# Swapping side chains on a minibinder against a DUF6795 protein

The surface in question is a stretch of β-sheet and its adjoining loops on the DUF6795 domain-containing protein from Pseudoalteromonas ruthenica, with a mix of hydrophobic, polar and charged residues. The binder was a helical, 66-residue minibinder. A script chose the swaps, and each mutant was built on the working design, meaning the best one so far. Nothing here was measured: structures and outcomes alike are computational predictions.

Target sequence: MFGIFKKHTVQLSPEVYGQVQHNGDALAHMTIHRDISYGDVYSDSVTTDEQGRFHFEEKNIESSKPGNMFDNEGIAQAIYVIVDDKKYTLWGTLIGQVEGNDIVAAKLKDLHCDIGREEKIYDFEFKDVPGRYQTIYGVCNLD

Starting binder: QEDFDDDSDEASALFQLEFIIEMAAHILRRNRNSDDDNSEEDREIVQLLQRALRKYTEFLERERRR

## Mutant 1: E18I

The E18I mutant was predicted to engage the target less strongly than the starting design did. The swap replaced an acid on helix 1 with a branched hydrophobic side chain. Neither version could be placed reliably on the target, so contacts offered no explanation, and the start remained the working design.

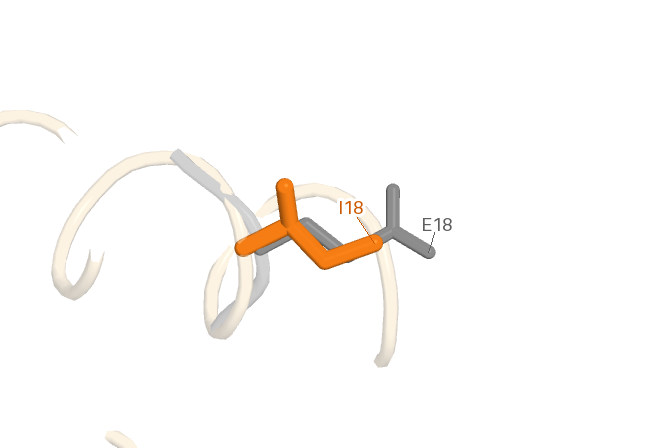
E18I, with the old binder laid onto the new pose, the old side chain in gray and the new in orange; target residues, blue in close-ups, were too distant to draw. In every panel, a dashed line is a polar contact in that particular model; the text follows the consensus of the predictions, so the two can differ.

## Mutant 2: E44F and L48N

E44F with L48N likely favored complex formation, according to the prediction, and this became the working design. The binder now had a credible position on the target. On helix 2, F44 lay against target G74, L94 and G96, while N48 hydrogen-bonded to the backbone of target N72 and G74 and touched E73 and L94.

Glycines leave backbone exposed, which can suit both a flat ring and a hydrogen-bonding amide. Either swap could have mattered, since neither was tried alone.

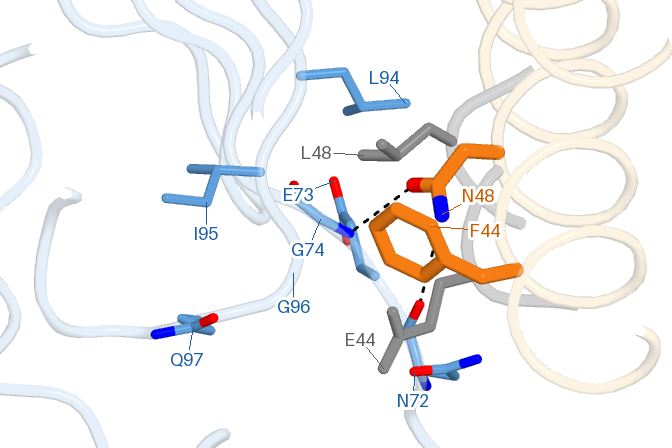
E44F and L48N beside target N72, E73, G74, L94 and G96.

## Mutant 3: F15T and H26L

The calculation placed F15T with H26L below the working design, and both were dropped. On helix 1, F15 had rested on target A78 and K87, while H26 had met target I121, D123 and T135, with a hydrogen bond to D123. After the swaps, the binder had no dependable placement. Removing rings from two separate parts of the helix may have unseated it, though their shares of the loss are unknown.

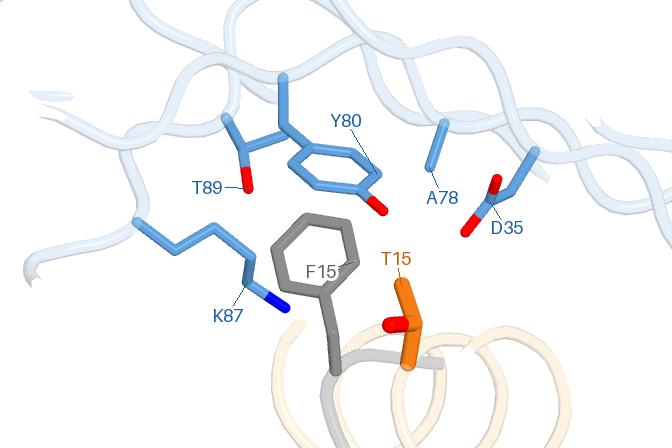
F15T with target A78, Y80, K87 and T89.

## Mutant 4: Q16L and F19I

Predicted binding after Q16L and F19I was far better than that of the working design, and both helix 1 swaps were carried forward. Binder Q16 had only grazed target S37, whereas L16 settled against D35, S37 and A76. Binder F19 had covered target A76, G92 and T93, and I19 instead met A78, G92 and Y137.

Nearby, binder S12 gained contact with target D35 and a hydrogen bond to S43, and binder M23 reached target L94. Some contacts went, including the bond from binder N48 to the target N72 backbone. The aliphatic pair plausibly seated helix 1 better on the sheet, but the credit belongs to the two together.

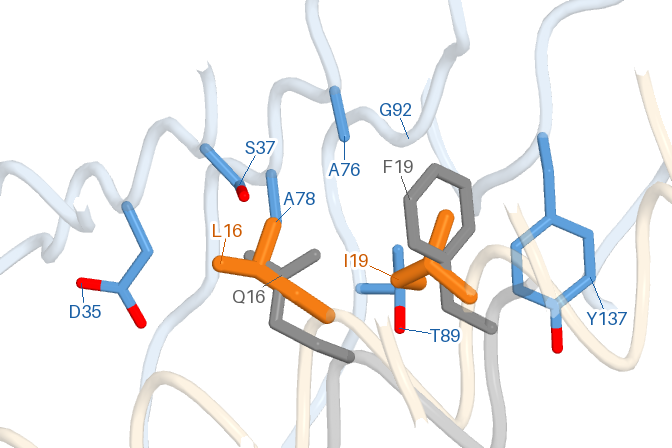
Q16L and F19I against target D35, S37, A76, A78, G92 and Y137.

## Mutant 5: F44H and N48Q

Where F44H and N48Q were made, modelled affinity fell sharply, so neither was kept. H44 gave up the phenylalanine's contacts with target G74, L94 and G96 and merely brushed Q97. Q48 still touched target G74 but had no hydrogen bond to its backbone. The bonds from binder S12 to target S43 and from binder Q47 to target N72 also went.

A more polar ring probably suited this patch poorly, and the longer amide may have overshot its partner, though the two effects were not separated.

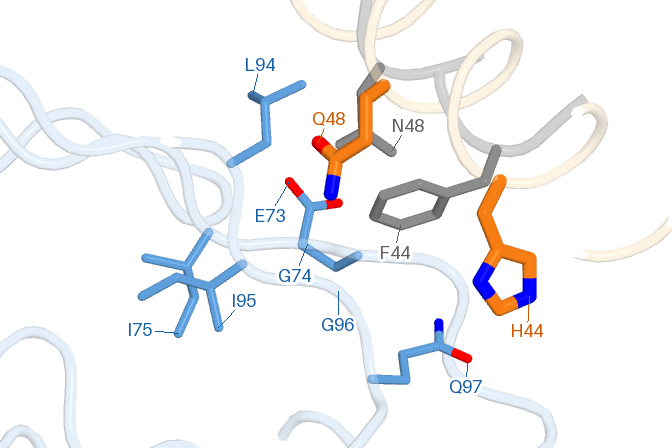
F44H and N48Q near target G74, L94, G96 and Q97.

## Mutant 6: L16V and K55H

The L16V and K55H mutant was predicted to engage the target less strongly than the working design did, and was set aside. The shorter V16 kept target A76 but no longer reached D35 or S37. On helix 2, K55 had formed a salt bridge with target E73 and hydrogen bonds to S37 and the G39 backbone, while H55 made no lasting contact. Binder S12 lost its hydrogen bonds too.

Lost reach at either position, or lost charge at 55, could explain this. A new salt bridge from binder E18 to target K87 evidently did not compensate.

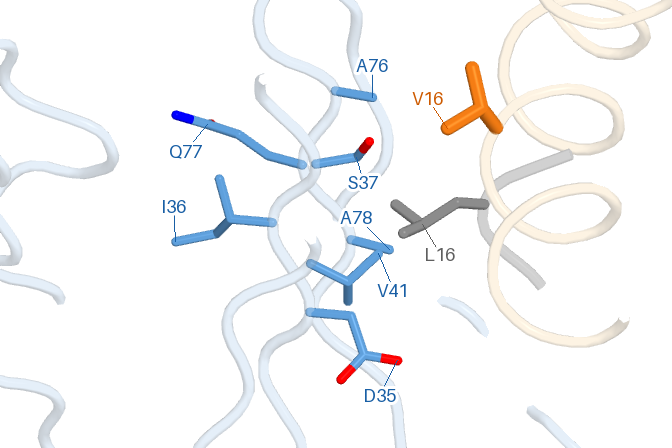
L16V with target D35, S37 and A76.

## Mutant 7: F15I and M23R

F15I with M23R was predicted to disfavor complex formation strongly, and the pair was discarded. I15 held on to target Y80 and K87 but lost A78 and T89. Further along helix 1, M23 had lain across target T93, L94 and T135. R23 kept only L94 of these, adding hydrogen bonds to the backbone of L94 and Y133.

Partly burying a charge may have cost more than those bonds returned, although the missing ring at 15 could also have been responsible.

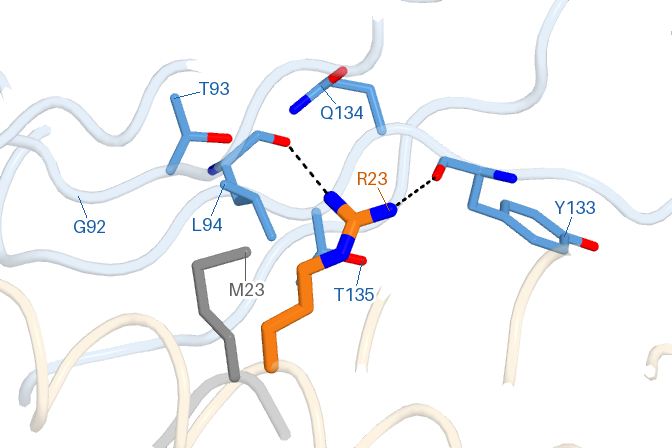
M23R among target T93, L94, Y133 and T135.

## Mutant 8: F15Y and M23F

The prediction put F15Y with M23F far below the working design, which stayed unchanged. Y15 retained the phenylalanine's contacts with target A78, Y80 and K87 and hydrogen-bonded to T89. F23 kept the methionine's partners and added target G92, I136 and Y137, while binder E22 lost touch with Y137.

These contacts do not readily explain so large a drop. Crowding at 23 and the cost of burying a hydroxyl at 15 are both possibilities.

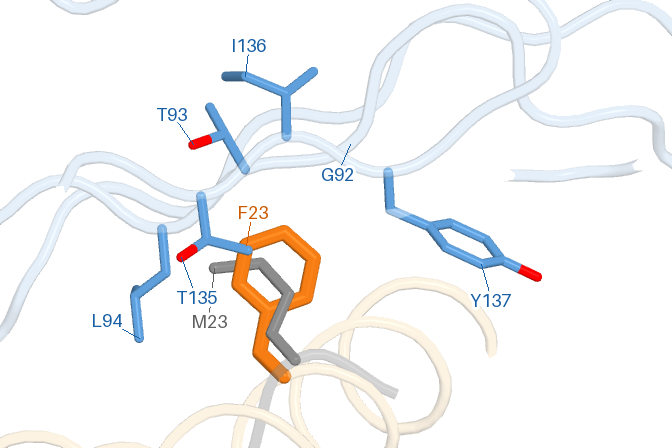
M23F with target G92, T93, L94, T135, I136 and Y137.

## Mutant 9: M23L

Computed binding after M23L was better than that of the working design, and the swap was adopted. L23 touched target T93 and T135 but not L94, and binder F15 lost its contact with target T89, so added contacts were not the reason. Leucine is hydrophobic like methionine but less flexible, and may have fitted this spot with less loss of freedom.

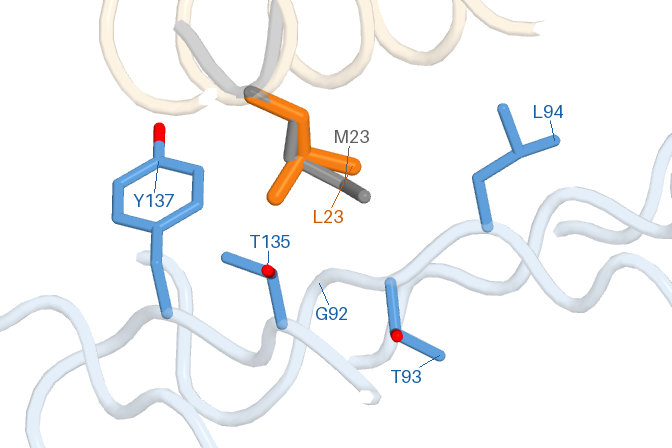
M23L beside target T93, L94 and T135.

## Mutant 10: F15H

With F15H, the binder's predicted affinity slipped, and F15 stayed. H15 still met target Y80 and K87 and gained a hydrogen bond to T89, but it lost A78. Binder K55 also stopped resting against target G39. This swap isolated position 15, and suggested that a nonpolar ring reaching the alanine was worth more than an added polar bond.

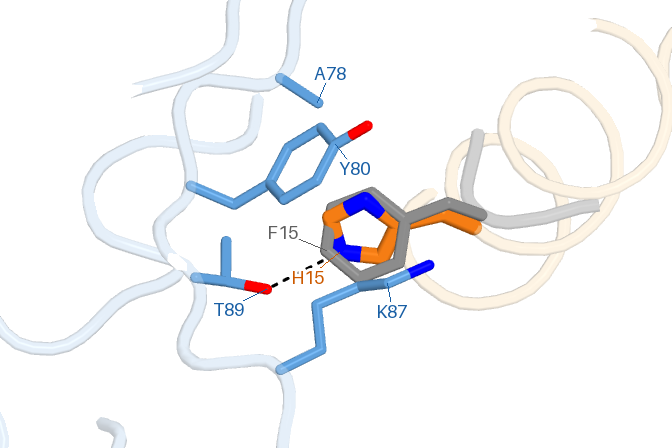
F15H with target A78, Y80, K87 and T89.

## Mutant 11: I20L and E22K

The I20L and E22K mutant was predicted to engage the target about as strongly as the working design did, and was not carried forward. On helix 1, L20 kept target A76 and added L94, while K22 kept target Y137 and formed a salt bridge with E119. The extra contacts brought no clear benefit. Exposed salt bridges often yield little because water competes for the charges, though the swaps might also have offset each other.

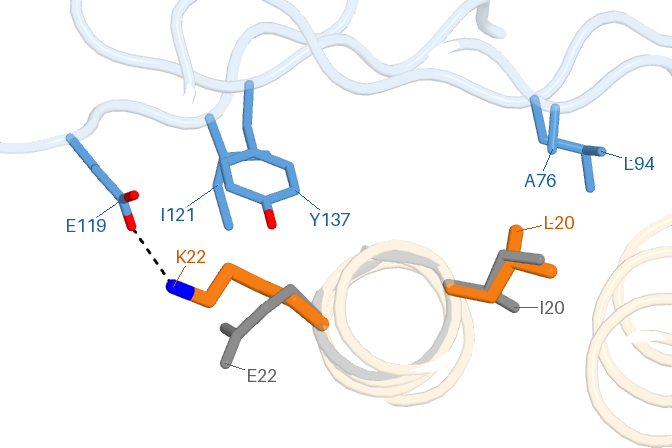
I20L and E22K near target A76, L94, E119 and Y137.

## Mutant 12: F15H and Q47E

In the model, F15H with Q47E likely disfavored complex formation, and neither was retained. H15 again traded target A78 for a hydrogen bond to T89. On helix 2, E47 hydrogen-bonded to target N72 just as Q47 had. Binder I19 picked up target A78, and binder I20 lost target A76. Since F15H had fared worse alone, it may account for this result, leaving the effect of Q47E unclear.

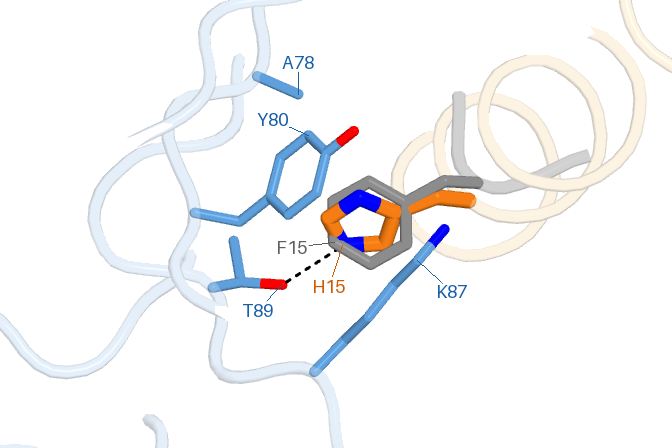
F15H, from the mutant that also carried Q47E, beside target A78, Y80, K87 and T89.

## Mutant 13: L23Y

The calculation ranked L23Y below the working design, so leucine remained. Y23 kept target T93 and T135, reached L94 and hydrogen-bonded to its backbone. Along the same helix, however, binder I19, I27 and R30 lost their packing with target T89, T135 and D123, respectively. The larger ring may have propped the helix away from the sheet, which would also fit the mutants carrying arginine or phenylalanine here.

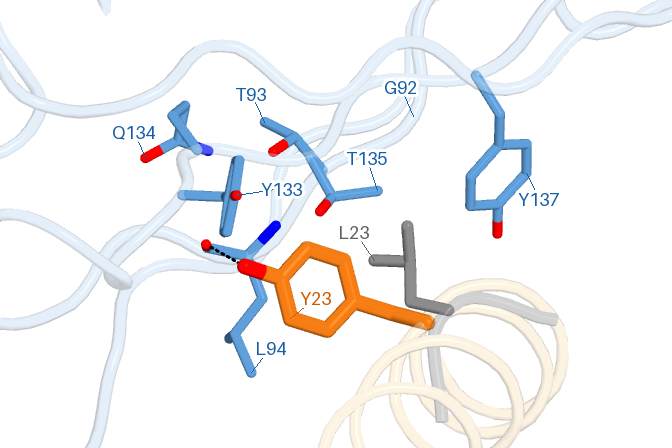
L23Y among target T93, L94, Y133 and T135.

## Mutant 14: I45Y

Where I45Y was made, expected affinity declined, and the swap was dropped. I45 on helix 2 had scarcely reached target L94, whereas Y45 leaned on it, and binder F44 gained target I95. Meanwhile, binder I27 and R30 again lost their packing with target T135 and D123. Extra bulk on one helix may have disturbed the seating of the other.

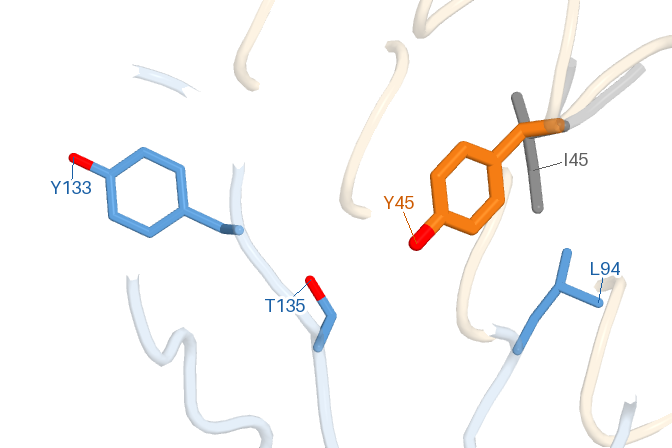
I45Y with target L94, Y133 and T135.

## Mutant 15: F15H and E22K

The F15H and E22K mutant was computed to engage the target less strongly than the working design did, and was passed over. K22 formed its salt bridge with target E119 and a hydrogen bond to Y137. H15 once more bonded to target T89 and lost A78, while binder I19 shifted from T89 to A78. The lysine's new polar contacts apparently could not make up for replacing the phenylalanine.

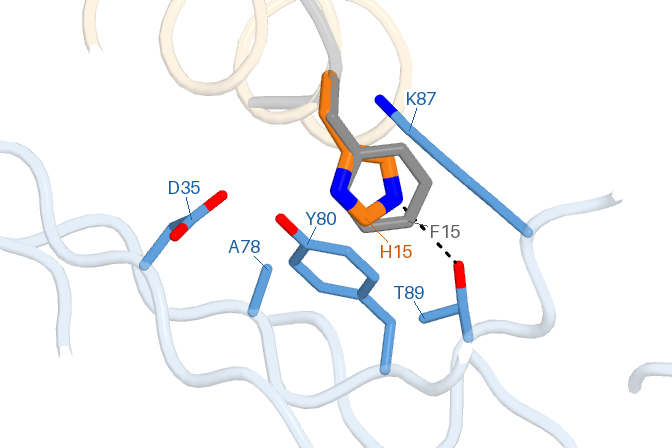
F15H, from the mutant that also carried E22K, near target D35, A78, Y80, K87 and T89.

## Mutant 16: F15H and D37H

F15H with D37H was predicted to disfavor complex formation, leaving the working design as it was. Binder position 37 sat in a loop and had no persistent contact with the target as either residue. H15 repeated its exchange of target A78 for a bond to T89, making it the likelier cause.

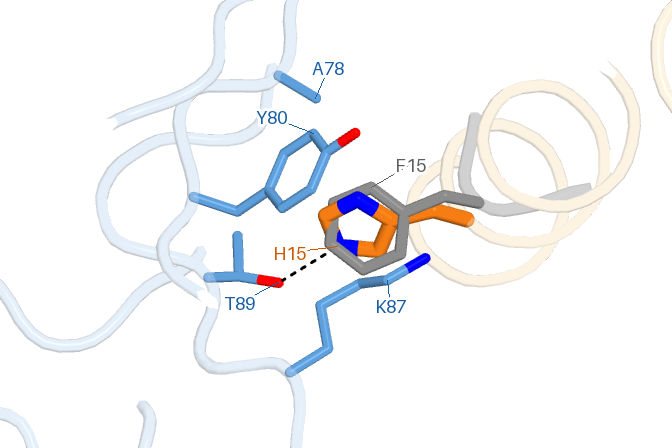
F15H, from the mutant that also carried D37H, with target A78, Y80, K87 and T89.

## Mutant 17: F59L

The prediction placed F59L roughly level with the working design, and F59 was retained. This helix 2 residue had only skimmed target V41, and L59 found no stable partner. Binder L16 gained target I36 and Q77, while binder K55 lost its packing with target G39. Position 59 probably lay too near the edge of the interface for this swap to matter much.

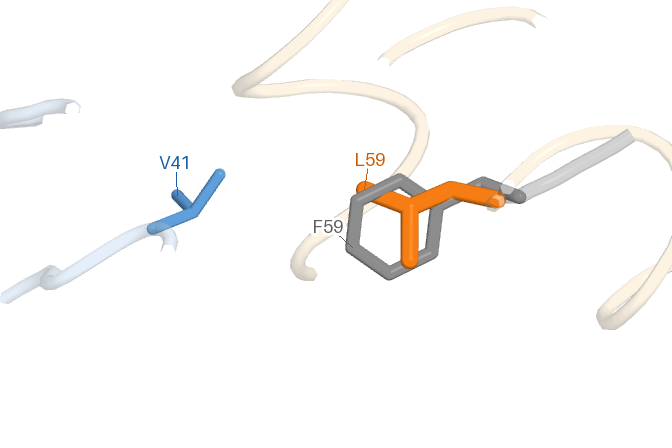
F59L beside target V41.

## The resulting design: Q16L, F19I, M23L, E44F and L48N

The best design overall was mutant 9, which carried these five swaps. It was predicted to bind far better than the start, with a confidently modelled interface.

Final binder: QEDFDDDSDEASALFLLEIIIELAAHILRRNRNSDDDNSEEDRFIVQNLQRALRKYTEFLERERRR

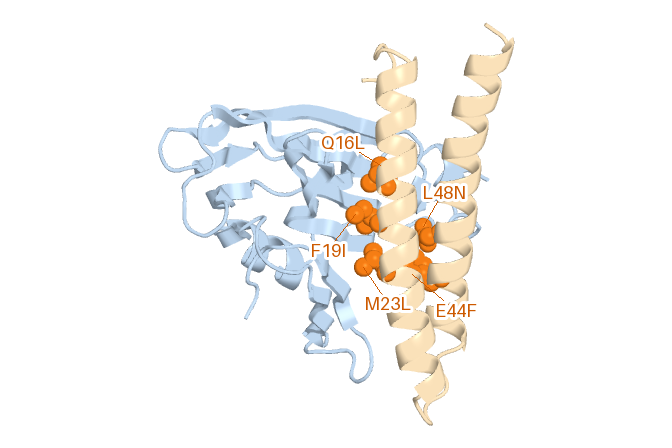
The whole final complex, with the target in pale blue, the binder in pale orange and the side chains that differ from the start as orange spheres.

## What this target wants from a binder

The predictions favored a hydrophobic stripe on helix 1 laid along the target's strands. That meant a nonpolar ring, F15, against target A78, Y80 and K87, followed by medium-sized aliphatic side chains: L16 over target D35, S37 and A76, I19 over T89, G92 and Y137, and L23 over T93 and T135. Polar residues flanked the stripe, with binder S12 bonding to target D35 and S43, and binder H26 and R30 to target D123, though none was tested alone.

On helix 2, they favored a hydrophobic ring, F44, against target G74, L94 and G96, a short amide, N48, for the target G74 backbone, and a long cation, K55, near target E73. The evidence for these, as for binder positions 16 and 19, came from paired swaps.

The predictions argued against histidine at binder position 15 and tyrosine at 23 or 45. Paired swaps also cast doubt on the other replacements tried at 15, and on arginine or phenylalanine at 23. Extra hydrogen bonds and salt bridges did not reliably help, and the favored side chains seemed to be those that filled their sites while leaving the neighboring packing largely intact.